The surface covered by this antibody Fv was largely helical, a mixture of hydrophobic, polar and charged side chains on a helix-turn-helix transcriptional regulator from Chitinophagaceae. All structures and binding outcomes described here were computed, not measured.

Target sequence: MVKSNSQRYYRDEQLLAFIGAKMKEIRLSKDISIGVLAKECKVDDSQISRMEHGKVNFSMSMLYRIAEVLKVAPRDLLPPL

Starting binder: VH: EVQLVQSGAEVKKPGESLKISCKGSGYKFTKSDQHWVRQAPGQRLEWMGSIDFEDGIPAYNQKFKDRFVFSLDTSVSTAYLQISSLKAEDTAVYYCARSYGKILAYWGQGTTVTVSS VL: DIQMTQSPSSVSASVGDRVTITCSASQGIYNFLNWYQQKPGKAPKLLIYHADKLESGVPSRFSGSGSGTDFTLTISSLQPEDFATYYCQYHLLIPETFGGGTKLEIK

Predicted complex (target, then binder):
């Protein structure tokens, strides 16, 4: 039996902030609005805004979809560690 | 060519207010973050905070939250720093800077503010 | 909040010397650190971003290294125009913080 309060995912605020800032940088450089990205990712505008501010620990599938919409490789959204 | 041009030096008395402008020119940088950095005479650089040109949401260093207000006029690519109830310890050079990816690559020339009786 | 500690606070060196300046973070910051040069009366100038990436137009005698908590800025052969104060900066989570600076004096 799965308990909802026992399902916490690992979260690194610095990495999420970097990925969010990189999303925003690339999106702005290509003149893509939040609304366009939200529509293509099937989320609302506020969710894209929260992602770009590092507030969302989103899935790898979402990372790949964002990269596809922005026409970059998924690795271009990751910090160059 | 991207440039940030700040308003001129200010000499003020304690209790007065001032508003520093930072006008950007060049390309479409109005959707990137604008930062404010202070440097009192002989002191280190001190990050005051930033404002997002796309949504207008400021982020303040807690130290500067009470008397310092960031604002925008995106129609003219200009950010503003308003300081109220000026104190002698507000004497400093105030820089605006623009970032992409949290990198402060472009800086204004600085605005010298002197607060004295 | 992340604190940045620079050392030394000042250094005197001769033209041609190799100079190393260090910066330590109070906790791990991966490579989210920039280096700036500031000459008297002038705005800061970006030298190095993301710990080790040289900004366009910056002479190759400048280099940066490190990750995690310990970072260095190196000038491989000091030139007279390198007289300045150098700052590191953590640039990712709020508050973004500058180190205390290192004043480089040329003998």
């Amino acid at each position: 039996m799965v308990k909802s309060n026992s399902q916490r995912y690992y979260r690194d605020e610095q990495l999420l902030a970097f990925i969010g800032a990189k999303m925003k940088e690339i999106r702005l450089s290509k003149d893509i609005s939040i609304g366009v990205l939200a529509k293509e990712c099937k989320v609302d505008d506020s969710q894209i805004s929260r992602m770009e501010h590092g507030k969302v620990n989103f899935s790898m599938s979402m990372l790949y979809r964002i990269a596809e919409v922005l026409k970059v490789a998924p690795r271009d959204l990751l910090p160059p560690l | 060519e991207v440039q940030l041009v700040q308003s001129g030096a200010e000499v003020k008395k304690p209790g007065e207010s001032l508003k520093i402008s930072c006008k950007g020119s060049g390309y479409k940088f109005t959707k990137s973050d604008q930062h404010w950095v202070r440097q009192a005479p002989g002191q280190r650089l001190e990050w005051m905070g930033s404002i997002d040109f796309e949504d207008g949401i400021p982020a303040y260093n807690q130290k500067f939250k009470d008397r310092f207000v960031f604002s925008l006029d995106t129609s003219v690519s200009t950010a503003y720093l308003q300081i109220s109830s000026l104190k002698a310890e507000d004497t400093a050079v105030y820089y605006c800077a623009r970032s992409y990816g949290k990198i402060l690559a472009y800086w204004g020339q600085g605005t010298t503010v002197t607060v004295s009786s | 909040d992340i604190q940045m500690t620079q050392s030394p606070s000042s250094v005197s060196a001769s033209v041609g010397d190799r100079v190393t300046i260090t910066c330590s973070a109070s906790q791990g910051i991966y490579n989210f650190l920039n280096w700036y040069q500031q000459k008297p009366g002038k705005a800061p100038k970006l030298l190095i971003y993301h710990a080790d990436k040289l900004e366009s137009g910056v002479p190759s005698r400048f280099s940066g290294s490190g990750s995690g908590t310990d970072f260095t800025l190196t000038i491989s052969s000091l030139q007279p125009e390198d007289f300045a104060t150098y700052y590191c900066q953590y640039h990712l989570l709020i508050p973004e913080t500058f180190g205390g600076g290192t004043k480089l004096e040329i003998k």

Numbering runs sequentially along each chain rather than by an antibody scheme. At the outset, light-chain Tyr30, Phe32 and Leu92 gathered around target Gln14, Leu15 and Phe18. Heavy-chain Asp52 and Glu54 formed salt bridges with target Lys24, and Glu54 also paired with target Arg27.

## Variant 1

Given heavy-chain Phe53Leu/Lys102Ile/Ala105Val, the variant was expected to bind about as well as the starting sequence. Lys102 had rested against target Ala21, and the hydrophobic isoleucine reached Phe18 as well. The other two positions made no lasting contact. Target Lys24 exchanged heavy-chain Glu54 for Asp33 as a salt-bridge partner. The starting sequence remained the parent.

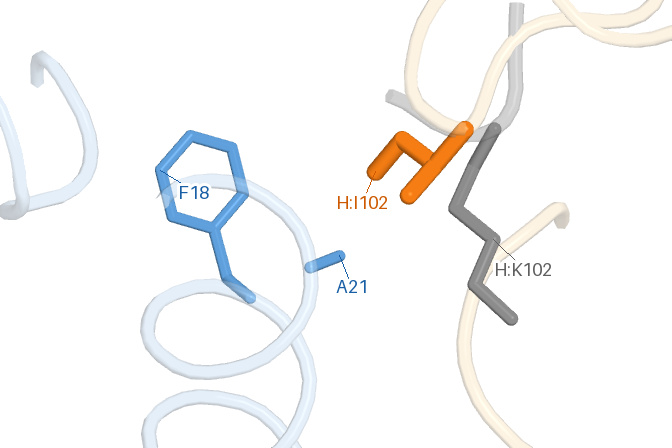
Heavy-chain Lys102Ile, with the old side chain gray, the new one orange, and target Phe18 and Ala21 blue. Each close-up shows one of several predicted models, with close polar atoms joined by dashes; only those that persist from model to model count as bonds in the text.

## Variant 2

Next came heavy-chain Lys31Arg/Ser32Gly, which left predicted affinity about level with the parent sequence. Arginine kept the lysine's contact with target Leu28, reached Ser33 and formed a salt bridge with Asp31, but approached the like-charged Arg27. Heavy-chain Gly32 grazed target Leu28. As the binder shifted, heavy-chain Glu54 left target Lys24 for Ile34. Gains and losses may have cancelled, and the pair was not kept.

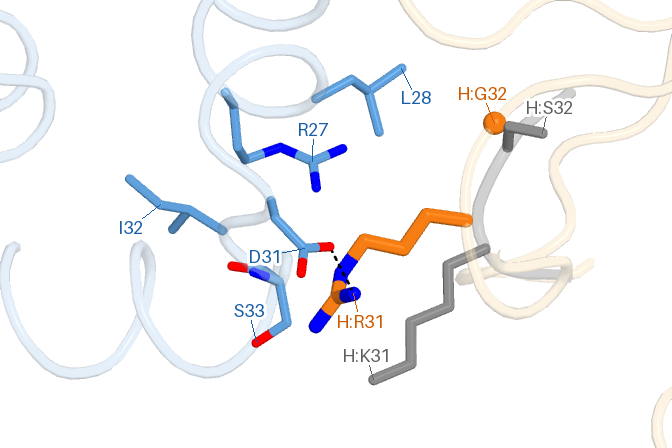
Heavy-chain Lys31Arg/Ser32Gly beside target Arg27, Leu28 and Asp31, with the old binder laid onto the new pose.

## Variant 3

For heavy-chain Lys28Thr/Lys31Arg/Ser99Thr, the computed verdict was a large destabilization of binding. Of the three original residues, only Lys31 had steadily touched the target, at Leu28. The variant could not be placed reliably, so no contacts explained the loss.

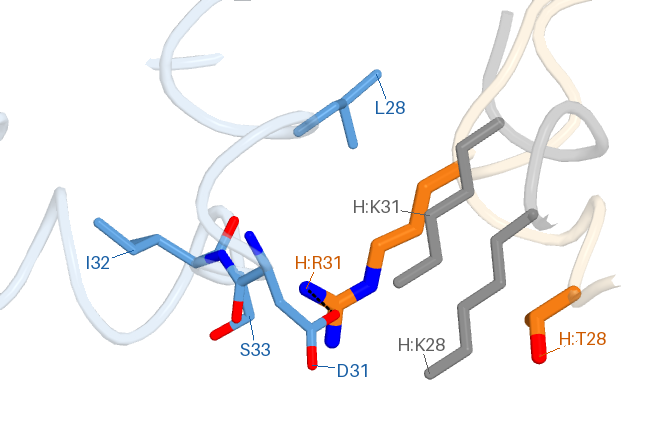
Heavy-chain Lys28Thr/Lys31Arg with target Leu28, Asp31, Ile32 and Ser33.

## Variant 4

Against the parent sequence, heavy-chain Lys31Arg/Lys102Ile lost heavily on predicted affinity. The lysines had lain against target Leu28 and Ala21, respectively, and no trustworthy binding geometry emerged for their replacements. Each mutation had appeared in a neutral variant, suggesting that their effects depended on the surrounding sequence.

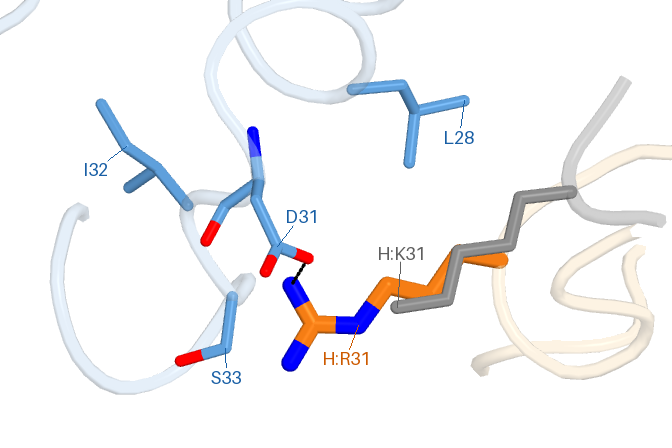
Heavy-chain Lys31Arg with target Leu28, Asp31, Ile32 and Ser33.

## Variant 5

Given heavy-chain Lys31Arg/Tyr100Lys/Lys102Ile, the variant was expected to surpass the parent sequence in binding. In a shifted pose, Arg31 extended from target Leu28 across the adjoining loop and paired with Asp31. Heavy-chain Ile102 covered target Lys24 and Glu25 in addition to Ala21. Heavy-chain Asp33 replaced Glu54 at target Lys24, while Glu54 hydrogen-bonded to the backbone of target Ile34.

Only Tyr100Lys distinguished this variant from the preceding one, so it made the difference in this background. Yet the tyrosine had merely brushed target Glu25, and the lysine held no contact. An indirect effect on loop shape or overall charge was plausible. All three mutations were carried forward.

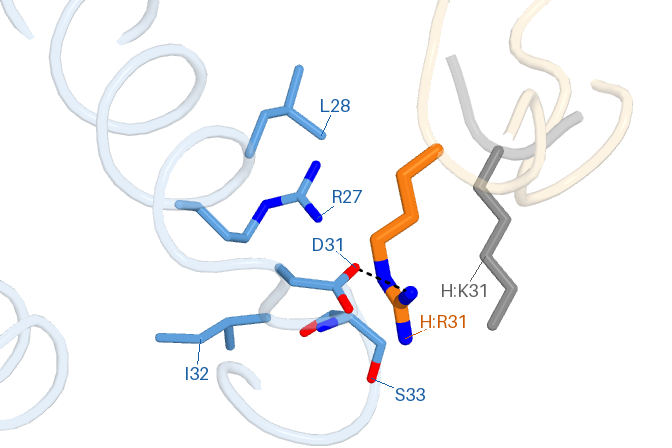
Heavy-chain Lys31Arg beside target Arg27, Leu28 and Asp31, with the old binder laid onto the new pose.

## Variant 6

With heavy-chain Ile102Thr, predicted affinity fell far below that of the parent sequence. Isoleucine had covered target Ala21, Lys24 and Glu25, whereas the variant had no dependable placement. Threonine is also β-branched, but smaller and polar, and probably made a poorer partner for the aliphatic parts of those residues.

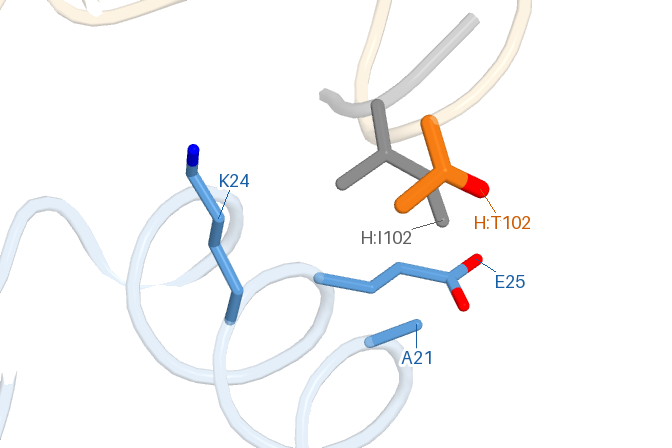
Heavy-chain Ile102Thr with target Ala21, Lys24 and Glu25.

## Variant 7

Light-chain Leu93Met was computed to stabilize binding. In the parent sequence, leucine touched only target Ala17, while methionine also lay along Glu13 and Gln14. Its longer, flexible side chain apparently followed the helix surface more closely. The mutation was retained.

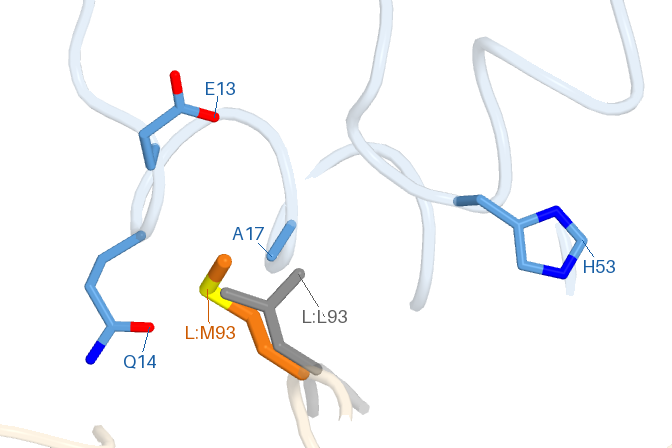
Light-chain Leu93Met with target Glu13, Gln14, Ala17 and His53.

## Variant 8

Against the parent sequence, light-chain Tyr30Phe/Leu92Met lost by a wide margin in predicted affinity. Phenylalanine preserved the tyrosine's contacts with target Gln14, Phe18 and Pro79, and methionine added target Phe18 to the leucine's contact with Ala17. Light-chain Met93 slipped off target Glu13. These modest changes did not explain so large a loss, and neither mutation could be blamed alone.

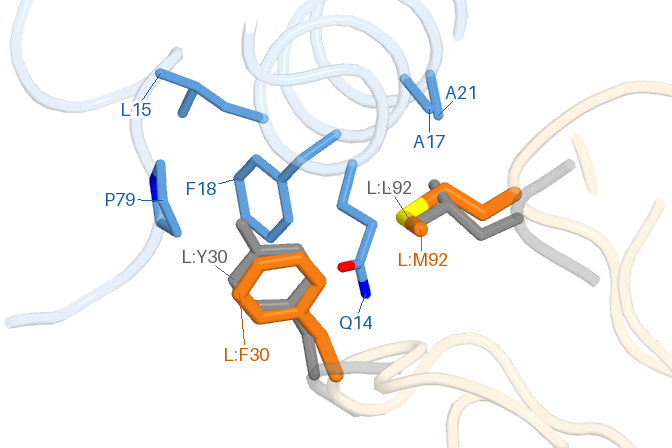
Light-chain Tyr30Phe/Leu92Met with target Gln14, Ala17, Phe18 and Pro79.

## Variant 9

Given light-chain Ile29Ser/Tyr90Leu, the variant was expected to fall short of the parent sequence in binding. Both original residues had skimmed target Gln14, and afterward only position 29 did. Despite some added packing nearby, light-chain His50 lost its hydrogen bond to target Glu25, and light-chain Met93 left target Ala17. The larger original side chains may have supported the contacting loops.

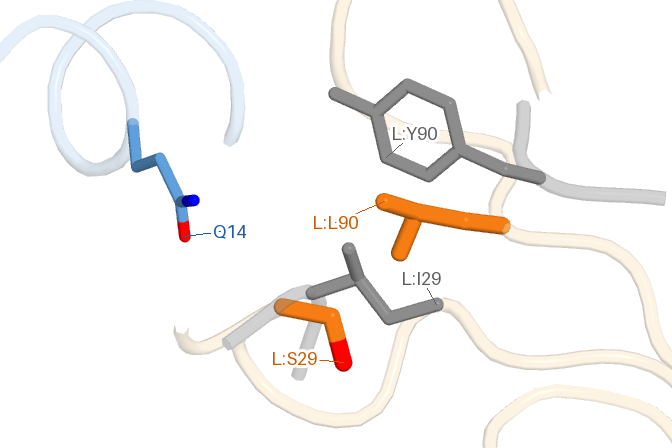
Light-chain Ile29Ser/Tyr90Leu with target Gln14.

## Variant 10

Heavy-chain Thr30Asn neither raised nor lowered predicted affinity appreciably. Neither small polar residue engaged the target, although light-chain His50 gained packing against target Glu25. The parent sequence stood.

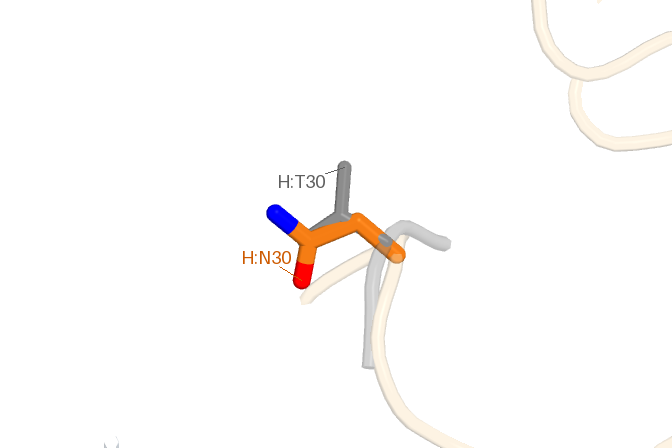
Heavy-chain Thr30Asn, with no target residue close enough to draw.

## Variant 11

For light-chain Gly28Arg/Tyr30Lys, the modelled effect on binding was strongly destabilizing. Position 28 kept its backbone hydrogen bond to target Gln14. However, where tyrosine had nestled against target Gln14, Phe18 and Pro79, lysine only grazed Asp12 and Leu15. Heavy-chain Glu54 also lost its hydrogen bond to target Ile34. A flexible cation probably replaced the aromatic ring poorly, though the arginine may have contributed.

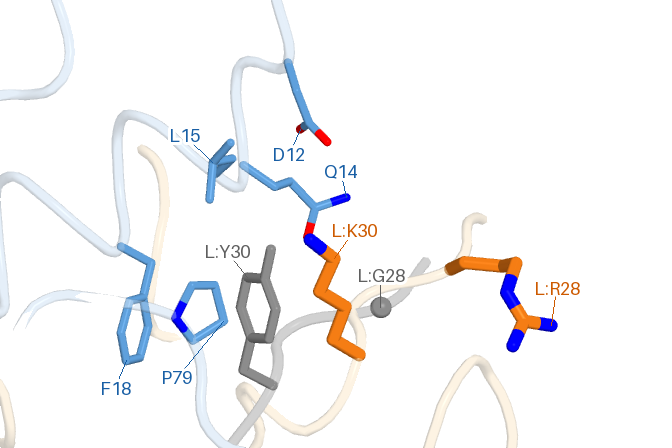
Light-chain Gly28Arg/Tyr30Lys with target Asp12, Gln14, Leu15, Phe18 and Pro79.

## Variant 12

Against the parent sequence, heavy-chain Ser32Gly/Ser99Thr won on predicted affinity. Neither serine had held a contact, and glycine's faint touch on target Leu28 hardly explained the gain. Glycine's backbone freedom and threonine's branching may have adjusted the loops. Both mutations were kept, although the first had earlier appeared in a neutral variant and the second in a much poorer one.

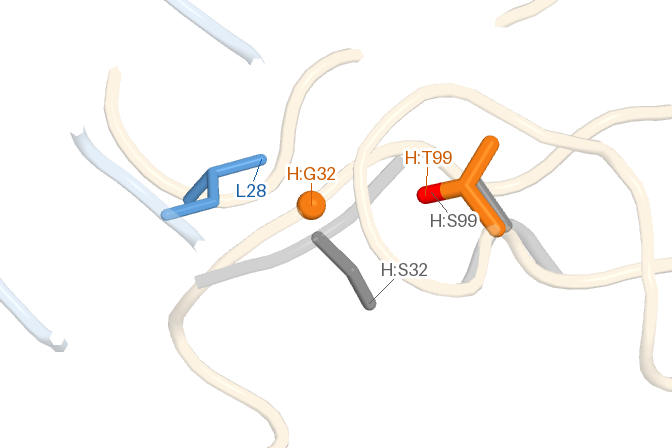
Heavy-chain Ser32Gly/Ser99Thr with target Leu28.

## Variant 13

Given heavy-chain Phe53Leu, the variant was expected roughly to equal the parent sequence in binding. Although flanked by acidic residues that engaged the target, neither hydrophobic side chain did so steadily. Phenylalanine stayed.

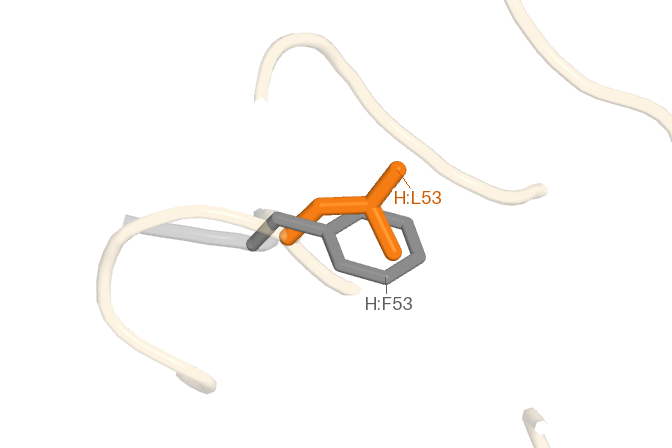
Heavy-chain Phe53Leu, with no target residue near enough to show.

## Variant 14

With heavy-chain Asp33Ser/Gly101Ser and light-chain Ile29Met, predicted affinity was lowered. Serine at position 33 gave up the salt bridge to target Lys24. Heavy-chain Ser101 brushed target Glu25 as well as Leu28, and light-chain position 29 still only skimmed target Gln14. The missing charge pair was the likeliest cause, though it was not tested alone.

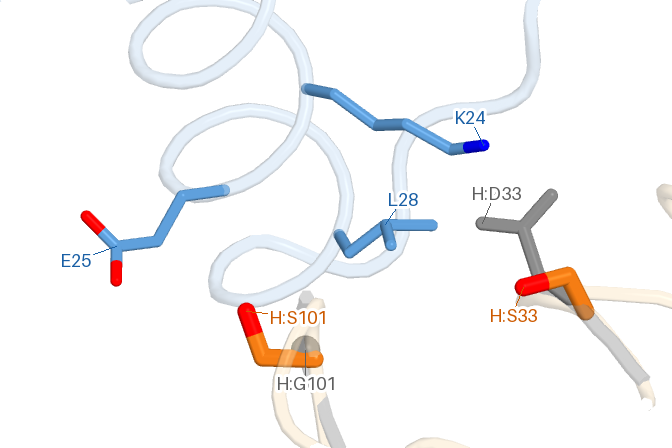
Heavy-chain Asp33Ser/Gly101Ser with target Lys24, Glu25 and Leu28.

## Variant 15

Heavy-chain Pro58Ile together with light-chain Asp52Thr was computed to stabilize binding. Neither position held a target contact before or after. Nearby, however, heavy-chain Asp55 gained a hydrogen bond to target His53, and heavy-chain Ile57 settled against the same histidine. Removing proline's backbone constraint may have let that loop approach, but the light-chain mutation could also have mattered. Both were carried forward.

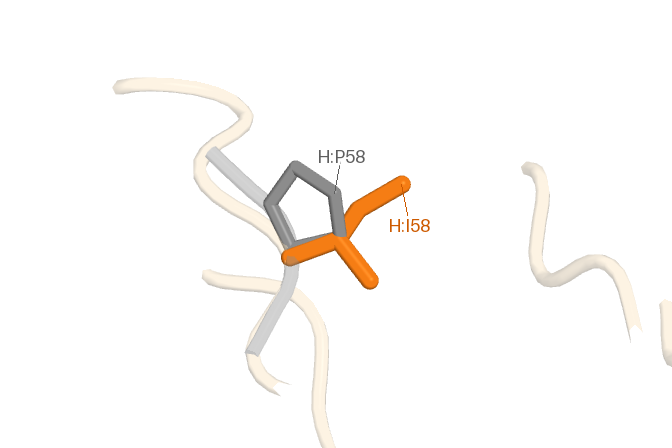
Heavy-chain Pro58Ile, with no target residue close enough to draw.

## Variant 16

Against the parent sequence, heavy-chain Thr30Asn with light-chain His91Tyr roughly tied on predicted affinity. Old and new side chains alike lacked persistent target contacts, and neither mutation was adopted.

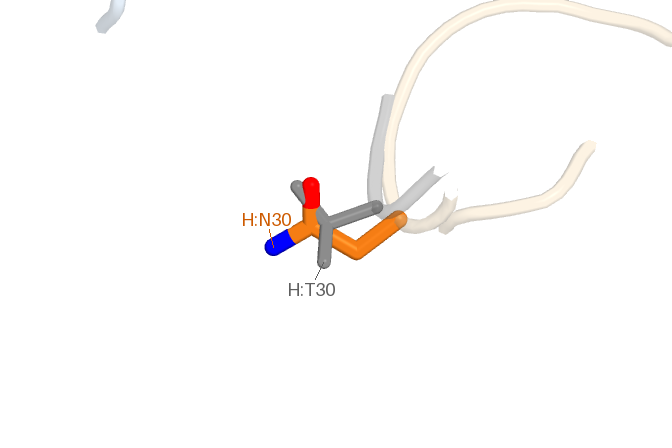
Heavy-chain Thr30Asn, with no target residue near enough to show.

## Variant 17

Given heavy-chain Gly56Leu and light-chain Glu96Tyr, the variant was expected to bind about as well as the parent sequence. Despite the added bulk and the removed charge, neither position engaged the target before or after. The parent was retained.

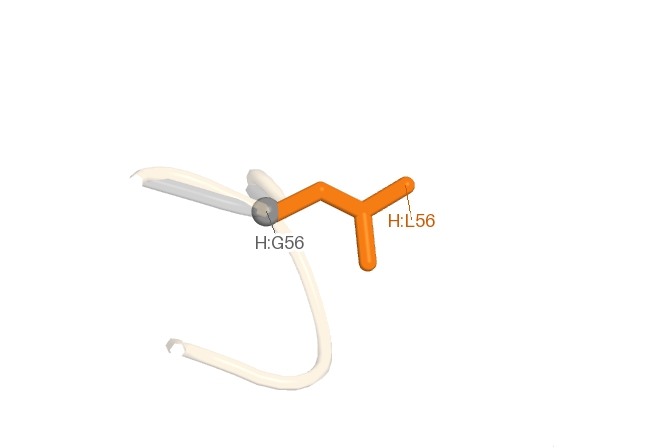
Heavy-chain Gly56Leu, with no target residue close enough to draw.

## The resulting interface

Variant 15 was the best overall, with predicted binding far better than that of the starting sequence. It carried heavy-chain Lys31Arg/Ser32Gly/Pro58Ile/Ser99Thr/Tyr100Lys/Lys102Ile and light-chain Asp52Thr/Leu93Met.

Final binder: VH: EVQLVQSGAEVKKPGESLKISCKGSGYKFTRGDQHWVRQAPGQRLEWMGSIDFEDGIIAYNQKFKDRFVFSLDTSVSTAYLQISSLKAEDTAVYYCARTKGIILAYWGQGTTVTVSS VL: DIQMTQSPSSVSASVGDRVTITCSASQGIYNFLNWYQQKPGKAPKLLIYHATKLESGVPSRFSGSGSGTDFTLTISSLQPEDFATYYCQYHLMIPETFGGGTKLEIK

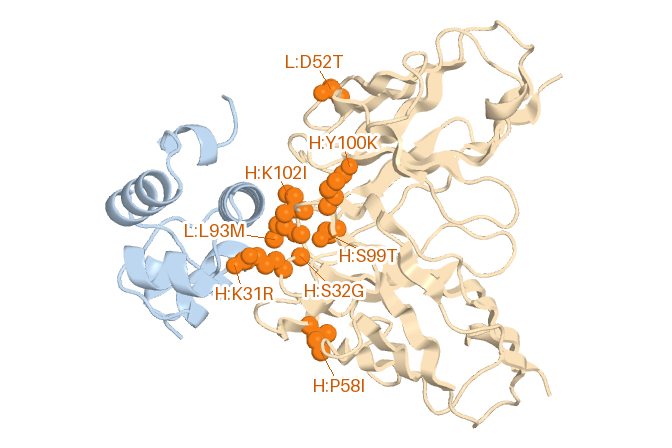
The final complex, with the target pale blue, the binder pale orange and side chains that differ from the start as orange spheres.

The predictions favored charge complementarity on the heavy-chain side: acidic residues at 33 and 52 for target Lys24, glutamate at 54 for target Arg27 and the Ile34 backbone, and basic residues at 28 and 31 for target Asp31. Heavy-chain Asp55 and Ile57 extended the interface to target His53, while hydrophobic heavy-chain Ile102 suited the helix around target Ala21. Heavy-chain Arg31 and Ile102 were favored as a pair only alongside Lys100.

On the light-chain side, the favored design set aromatic Tyr30 and Phe32 against target Phe18, Leu92 against target Ala17, and flexible Met93 along target Glu13, Gln14 and Ala17. The predictions disfavored threonine at heavy-chain 102, as well as combinations that removed heavy-chain Asp33 or replaced light-chain Tyr30 or the light-chain Ile29 and Tyr90 pair. Mutations away from direct contact were often neutral, but some improved predicted binding, so such positions were best judged together with their neighbors.